The target is anthranilate synthase from green plants, possibly a single domain of it: MQPAGILVSPGPGRPEDSGISLEIVERLGPLGIPVFGVCMGHQCIGQVFGADVVRAPCGVMHGKSSPVFHKDIGVLEGLPNPFKAARYHSLVLSEPSVPEDLEVTAWTSDGTIMGCRHRRFPNVQGVQFHPESVITDNGMLIVSNFVKTLKLAVPQ

The starting binder is a 67-residue miniprotein: QREEEMRLMNEFQALMKILDERLIKAYDIEDKSGDSKERREAREEIDKLMMIVGMSWARYIMDLANL

Predicted structure:
């Protein structure tokens, strides 16, 4: 089966509690299928490619917003820099554990990772914050950016 | 078409507003309540709401992709 794209959505618990999400990212990401992970999905992408998921050094962020700085690439292309984003998490990717193959694409001012993209499989990307939330400024542009990748991935 | 895209977005954002409000309340209880039963019930609500967010987000994305 080769779907047009894969969305790894927010869910309860740690990446290993996600059911089949880790397996899906691991198997389908390297095939060039668009993959977008949100919150726990971002953590799944990190873990599949070798990063550690740890408790956030900044503490628990539940129902709060933060300015997010970013590299203006992938799903983040065209967003204000920084922009306000909704956070509902206690876990993050550990910055020292991020492998060479993952590019950190977004962060808060204290260095907490807020997004990543695989360098060799740029179709695989994620964000730690919640673009679906009405609290996140310009979250719908992030949606539009991902939808564009889905439409480009469908061959003639 | 832009009219259908706008309708899908408006419906999704209305749902997300409701879910955000409930999530904020449930997290506030989990973070501040001194009663362990209340914290457990709040965590169960959070987990349920996050599943609904995930399913709704996925449906919205797929509906947009199929326009």
């Amino acid at each position: 089966m080769q779907p047009a794209g894969i969305l790894v959505s927010p869910g309860p618990g740690r990446p290993e509690d996600s059911g089949i999400s880790l397996e899906i990212v691991e198997r389908l990401g390297p095939l060039g299928i668009p993959v977008f992970g949100v919150c726990m999905g971002h953590q799944c992408i990190g873990q599949v490619f070798g990063a550690d998921v740890v408790r956030a050094p900044c503490g628990v962020m539940h129902g709060k917003s933060s300015p997010v700085f970013h590299k203006d690439i992938g799903v983040l292309e065209g967003l204000p820099n920084p922009f306000k984003a909704a956070r509902y998490h206690s876990l993050v990717l550990s910055e020292p554990s991020v492998p060479e193959d993952l590019e950190v694409t977004a962060w808060t001012s204290d260095g907490t990772i807020m997004g990543c993209r695989h360098r060799r499989f740029p179709n695989v990307q994620g964000v730690q914050f919640h673009p679906e939330s009405v609290i996140t400024d310009n979250g719908m542009l992030i949606v539009s950016n991902f939808v564009k990748t889905l439409k480009l991935a469908v061959p003639q | 078409q832009r009219e259908e895209e706008m309708r899908l977005m408006n419906e999704f954002q209305a749902l997300m507003k409701i879910l955000d409000e409930r999530l904020i309340k449930a997290y506030d209880i989990e973070d501040k309540s001194g009663d362990s039963k209340e914290r457990r019930e709040a965590r169960e609500e959070i987990d349920k709401l996050m599943m609904i967010v995930g399913m709704s987000w996925a449906r919205y994305i797929m509906d947009l992709a199929n326009l």

The binder lays two helices across the site. Helix 1 runs from the target's M140, past a loop carrying E132, S133 and V134, to the strand residues Y88 and H62. Helix 2 returns past the target's P12 and H130 to a hydrophobic patch that includes L7, V143, F146 and V147.

Every structure and binding outcome here is computed, and none is measured. Each mutant is built on the reference, the best design so far, and compared with it.

## Mutant 1

Q: What happens with F12L and Y27P, both in binder helix 1?

A: Computed binding goes down sharply, and the reference stays. Before, F12 rests against the target's E132 and M140, and Y27 against H62 and Y88. The mutant cannot be placed reliably on the target. Proline may disrupt the helix, but the substitutions are not tested separately.

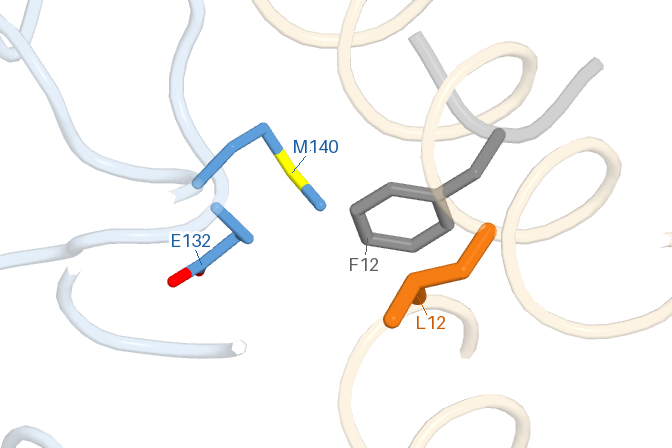
F12L beside the target's E132 and M140, with the old side chain gray, the new one orange and target residues blue. Each close-up shows one of several predicted models, with close polar atoms joined by dashes; a bond that most other predictions lack is treated as absent in the text.

## Mutant 2

Q: What does A65K do near the end of helix 2?

A: It is predicted to be harmless, with no gain, so alanine stays. Alanine only grazes the target's V147, L150 and K151. Lysine reaches far enough to lie against L150, but this peripheral contact seems to be worth little.

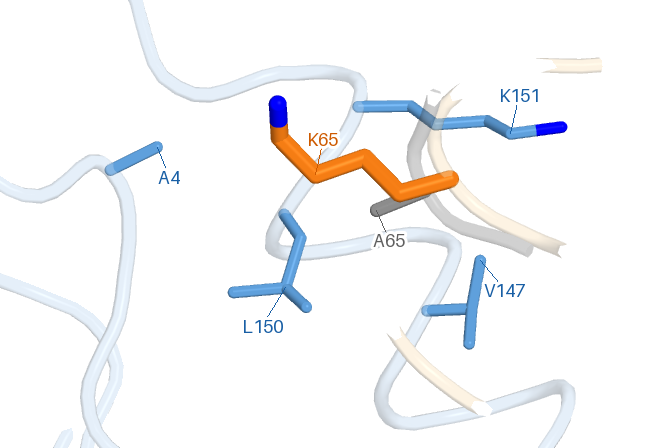
A65K with the target's V147, L150 and K151.

## Mutant 3

Q: How do M16R in helix 1 and A58Y in helix 2 fare together?

A: The pair is predicted to be harmful and is dropped. Arginine keeps methionine's contact with the target's E132, adds a salt bridge to it and reaches S133. Tyrosine presses on the target's L7, which alanine only brushes. Binder M50 and V53 gain contacts with G11 and P10, but binder F12 and Q13 leave M140, a loss that may outweigh the additions.

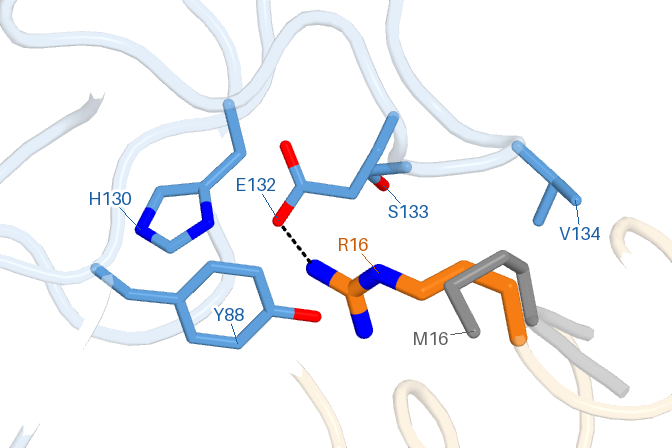
M16R near the target's E132, S133 and V134.

## Mutant 4

Q: What about L67Y, at the binder's last residue?

A: Computed binding goes down, so leucine stays. Both side chains merely skim the target's K151. Elsewhere, binder W57 gains a hydrogen bond to E132 and binder I61 loses V147, but the contacts offer no clear explanation.

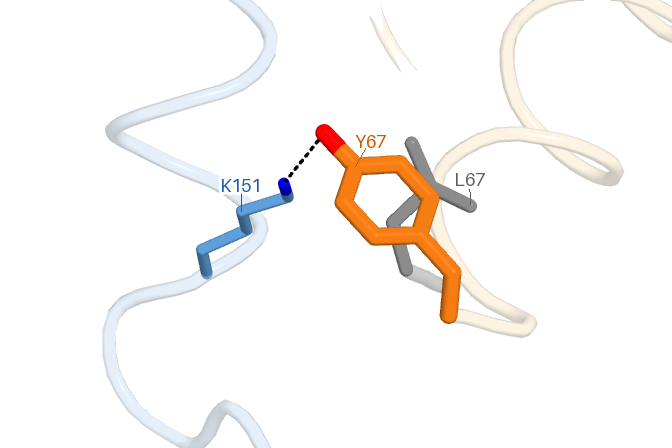
L67Y beside the target's K151.

## Mutant 5

Q: Does L64M, late in helix 2, change anything?

A: Computed binding holds level, and the reference stands. Methionine, also hydrophobic, covers the target's V147 as leucine does. New hydrogen bonds, a backbone one from this position to K151 and another from binder W57 to E132, bring no evident advantage.

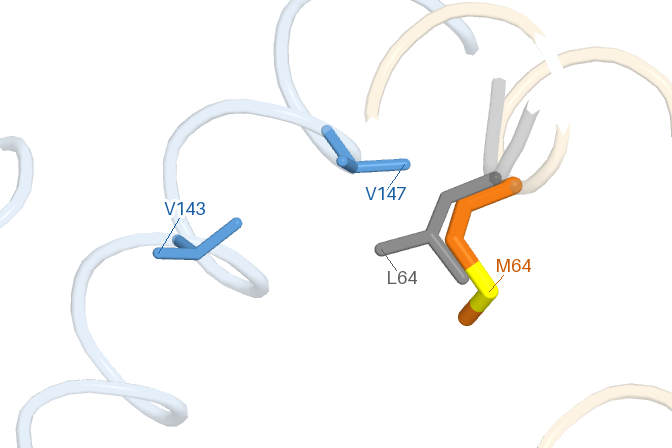
L64M with the target's V143 and V147.

## Mutant 6

Q: What follows from Y27L in helix 1?

A: This is predicted to be harmful, and tyrosine stays. Leucine still meets the target's H62 and Y88, and binder D31 settles against H62. However, binder M50 loses Y88 and binder I61 loses V147. A branched side chain may suit these target rings less well than a flat one.

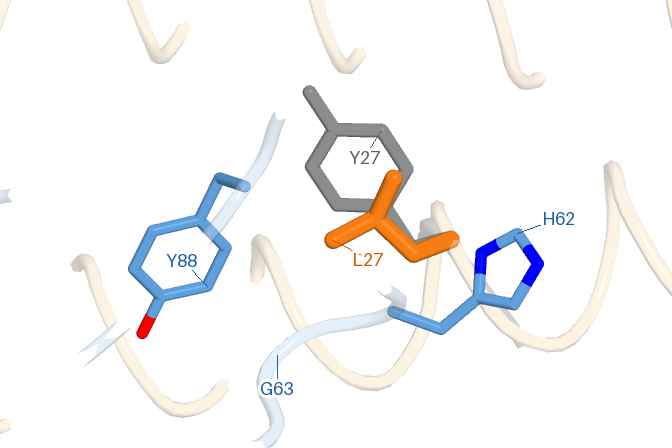
Y27L beside the target's H62, G63 and Y88.

## Mutant 7

Q: And Y27W, a larger ring in the same place?

A: Computed binding goes down, leaving the reference unchanged. Tryptophan keeps the target's H62 and Y88, but binder L23 loses Y88, and binder M50 trades Y88 and H130 for P10. Being aromatic is apparently not enough: tyrosine's particular shape may let its neighbours reach Y88.

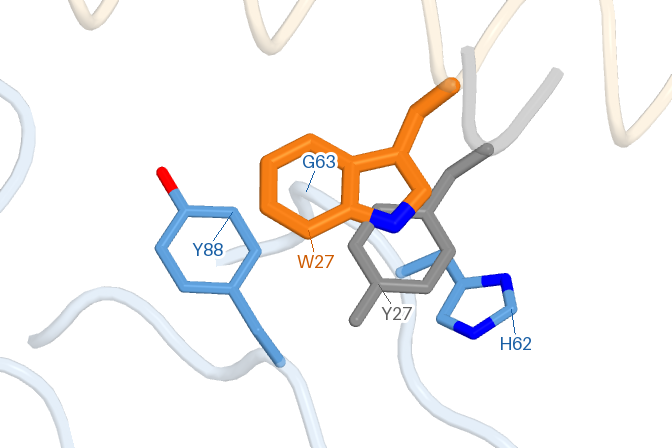
Y27W beside the target's H62, G63 and Y88.

## Mutant 8

Q: What does M50W do in helix 2?

A: It is predicted to be helpful, and this mutant becomes the reference. Methionine lies against the target's Y88 and H130. Tryptophan keeps both and extends to P10, while binder I24 gains contact with the target's G63. The broad indole probably fills the space among these ring-shaped side chains more completely.

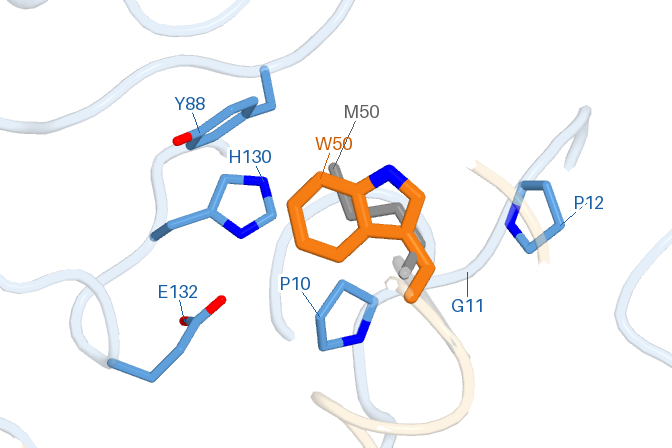
M50W among the target's P10, Y88 and H130.

## Mutant 9

Q: What comes of Q1N at the binder's tip, together with M9K in helix 1?

A: Computed binding goes up, and both substitutions are carried forward. Neither residue at position 1 holds a steady contact. Lysine lies against the target's M140 as methionine does, presumably using its hydrocarbon stem. Binder I61 shifts toward L7 and away from V147. These contacts do not explain the gain, and neither substitution can be credited alone.

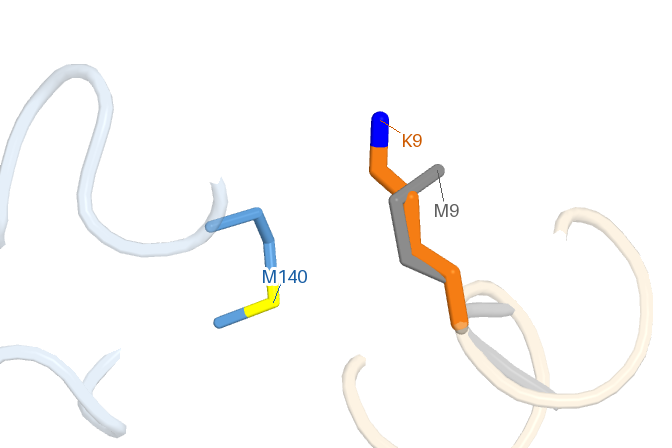
M9K beside the target's M140.

## Mutant 10

Q: How does L64N, a polar residue in helix 2, fare?

A: It is predicted to be harmless but no better, so leucine remains. Asparagine keeps the contact with the target's V147 and adds a backbone hydrogen bond to K151, while binder I61 loses L7. With leucine, methionine and asparagine all tolerated, this position seems undemanding.

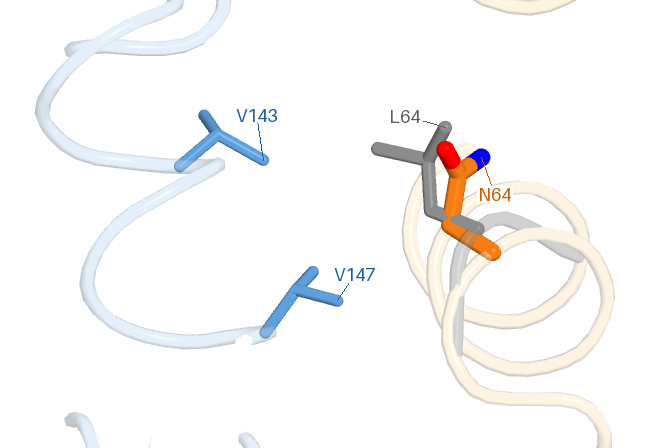
L64N with the target's V143 and V147.

## Mutant 11

Q: What happens with W57L, in the middle of helix 2?

A: The substitution is predicted to be helpful and joins the reference. Tryptophan touches the target's L7, F36, V38, P131, E132 and V143, whereas leucine keeps only L7, E132 and V143. The indole may be too bulky for this mostly hydrophobic hollow, so that a smaller residue sits more comfortably despite touching less.

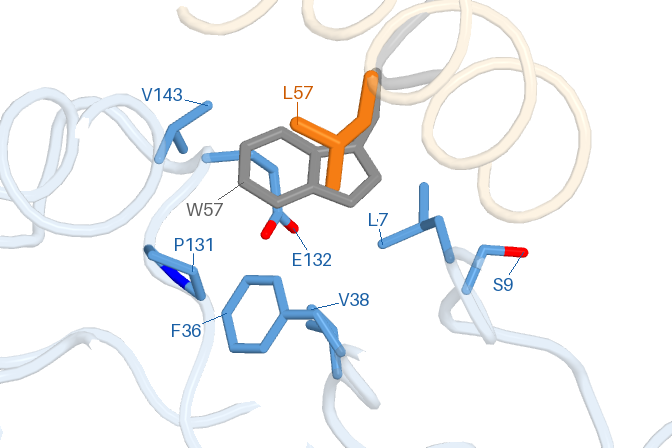
W57L amid the target's L7, F36, V38, P131, E132 and V143.

## Mutant 12

Q: What if L57F puts a ring back there?

A: Computed binding barely moves, and leucine is retained. Phenylalanine meets the same target residues, L7, E132 and V143, although binder I61 loses V143. A ring is evidently acceptable, which suggests that tryptophan's drawback is its size or shape.

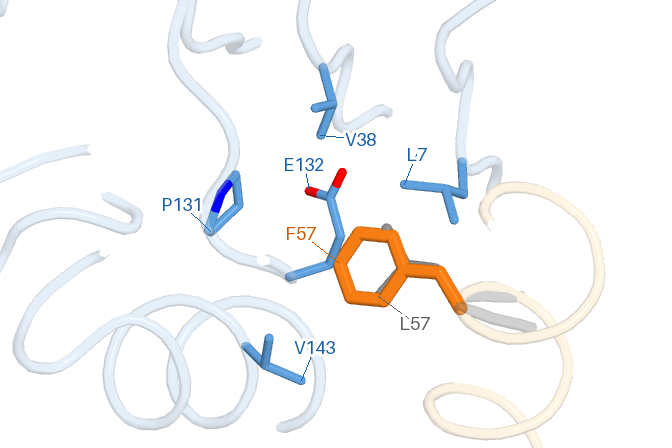
L57F with the target's L7, E132 and V143.

## Mutant 13

Q: What do D47Y and V53H do together in helix 2?

A: They are predicted to be harmful, and neither is kept. Tyrosine rests on the target's P12 as aspartate does. Histidine preserves valine's contact with E132 and adds a hydrogen bond. With nothing visibly lost, the contacts leave the decline unexplained.

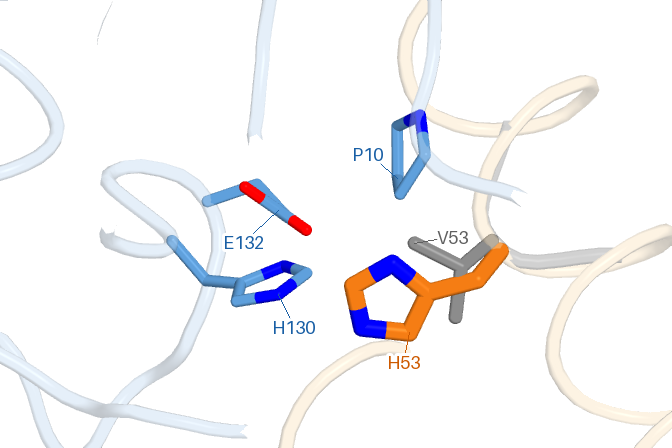
V53H near the target's P10, H130 and E132.

## Mutant 14

Q: How about Q13G with M16Y, both in helix 1?

A: Computed binding goes down steeply, so the reference holds. Glutamine lies against the target's M140, while glycine gives that up and only grazes V134. Tyrosine keeps methionine's E132 contact and reaches M140. Glycine may loosen the helix or tyrosine may crowd the interface, and this mutant cannot tell us which.

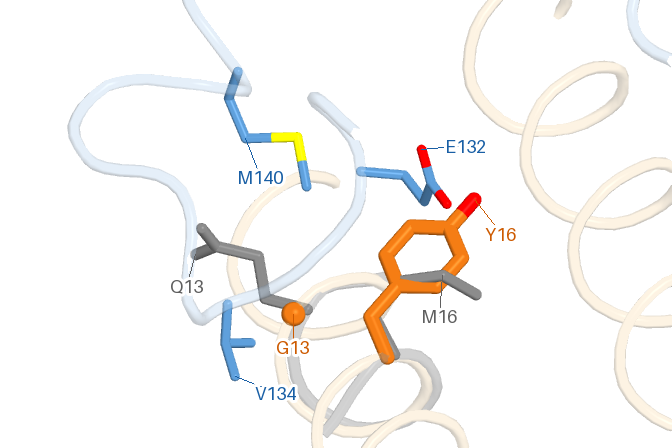
Q13G and M16Y with the target's E132, V134 and M140.

## Mutant 15

Q: What is the effect of F12I and D20F in helix 1?

A: Together they are predicted to be harmful and are set aside. Isoleucine loses the target's E132 and scarcely reaches M140. Binder D20 hydrogen-bonds to the target's Y88, S133 and the backbone of V134. Phenylalanine cannot make those bonds and instead leans on Y88, H130, E132 and S133. Binder L23 also loses Y88, and binder I24 loses G63. Either substitution could contribute.

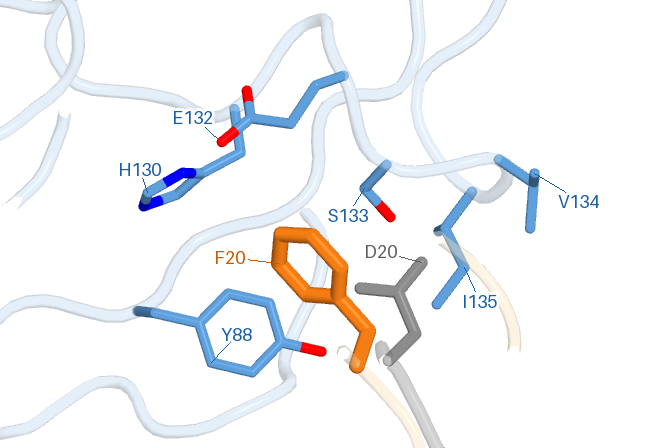
D20F among the target's Y88, H130, E132, S133 and V134.

## Mutant 16

Q: Does L23I matter in helix 1?

A: Computed binding is essentially unchanged, and leucine stays. Isoleucine offers a similar hydrophobic surface to the target's Y88 and keeps that contact, so the branching seems unimportant.

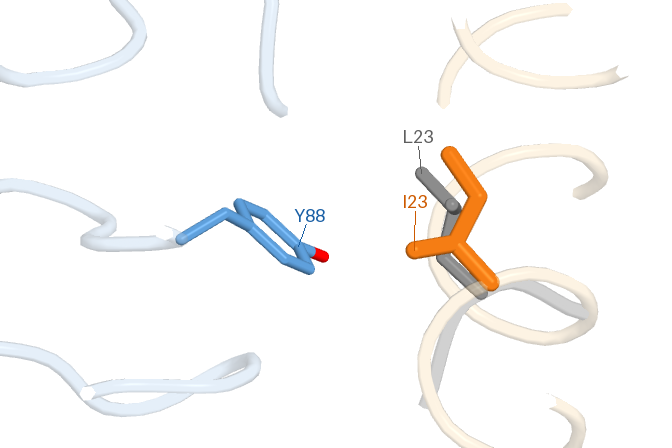
L23I beside the target's Y88.

## Mutant 17

Q: What does D20I do on its own?

A: It is predicted to be very harmful, and aspartate remains. Isoleucine touches the target's Y88 and S133 but forms none of aspartate's hydrogen bonds. Binder K17, L23 and I24 also lose V134, Y88 and G63, respectively. The carboxylate probably holds this stretch of helix in place.

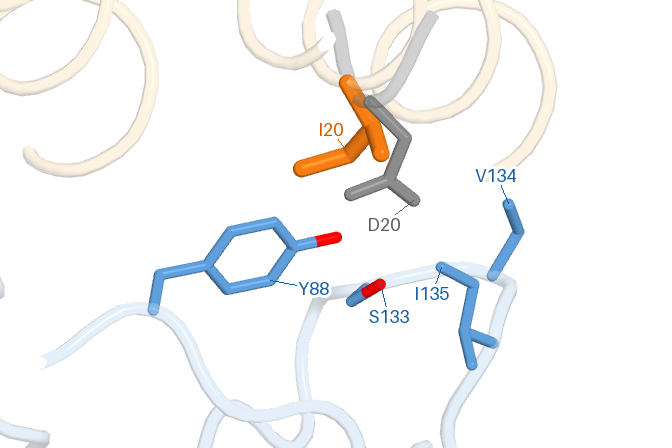
D20I with the target's Y88, S133 and V134.

## Mutant 18

Q: And L23M, with an unbranched side chain?

A: This one is predicted to be harmless, without displacing the reference. Methionine takes over leucine's contact with the target's Y88. Any of these medium-sized hydrophobic residues appears to serve.

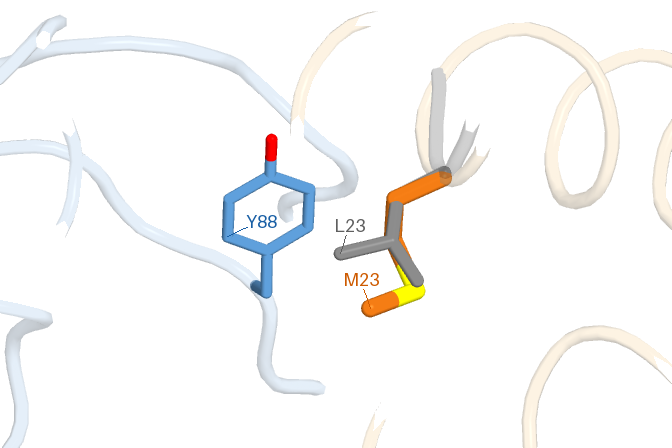
L23M beside the target's Y88.

## Mutant 19

Q: What happens with D20W in helix 1?

A: Computed binding goes down by a wide margin, and the reference is kept. Tryptophan spreads over the target's A86, Y88, H130, S133 and I135, and binder L64 gains a backbone hydrogen bond to K151. Yet aspartate's hydrogen bonds vanish, and binder L23 and I24 again lose Y88 and G63. Extra surface apparently cannot replace those polar interactions.

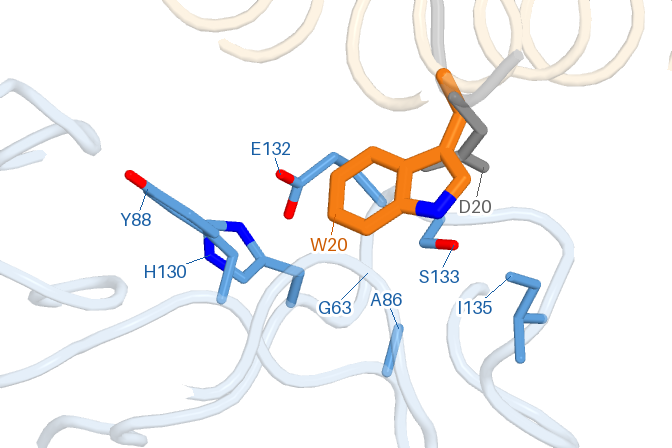
D20W among the target's A86, Y88, H130, S133 and I135.

## What this target wants

The best design carries Q1N, M9K, M50W and W57L: NREEEMRLKNEFQALMKILDERLIKAYDIEDKSGDSKERREAREEIDKLWMIVGMSLARYIMDLANL

Its modelled interface is confident, and its predicted binding is far better than that of the starting binder.

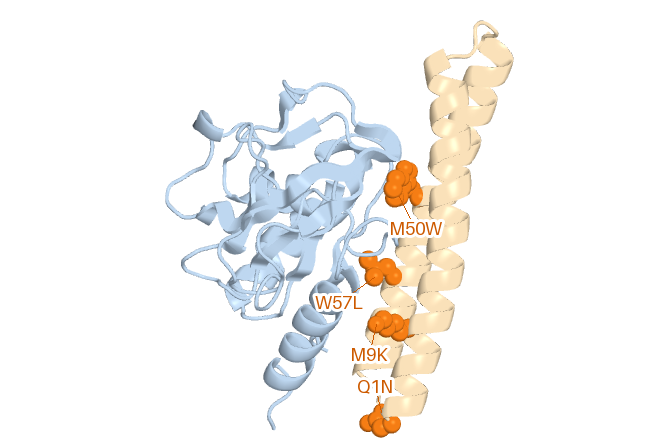
The final complex, with the target pale blue, the binder pale orange and side chains that differ from the start as orange spheres.

On helix 1, the predictions favor aspartate at binder position 20, hydrogen-bonded to the target's Y88, S133 and V134 backbone. They prefer tyrosine at 27, against H62 and Y88, and accept leucine, isoleucine or methionine at 23. Binder F12, Q13 and M16 cover the target's E132 and M140 and seem worth keeping, although they are only ever changed in pairs of substitutions. N1 and K9 are favored together.

On helix 2, they favor tryptophan at 50, among the target's P10, Y88 and H130, but leucine or phenylalanine at 57, against L7, E132 and V143. Binder Y60 and I61, never varied, cover more of the hydrophobic patch, while 64 and 65 allow some freedom.

The predictions argue against hydrophobic residues at 20, tryptophan at 27 or 57, leucine at 27 and tyrosine at 67. Proline and glycine within helix 1 also look risky. Throughout, a good fit appears to matter more than an added contact, hydrogen bond or salt bridge.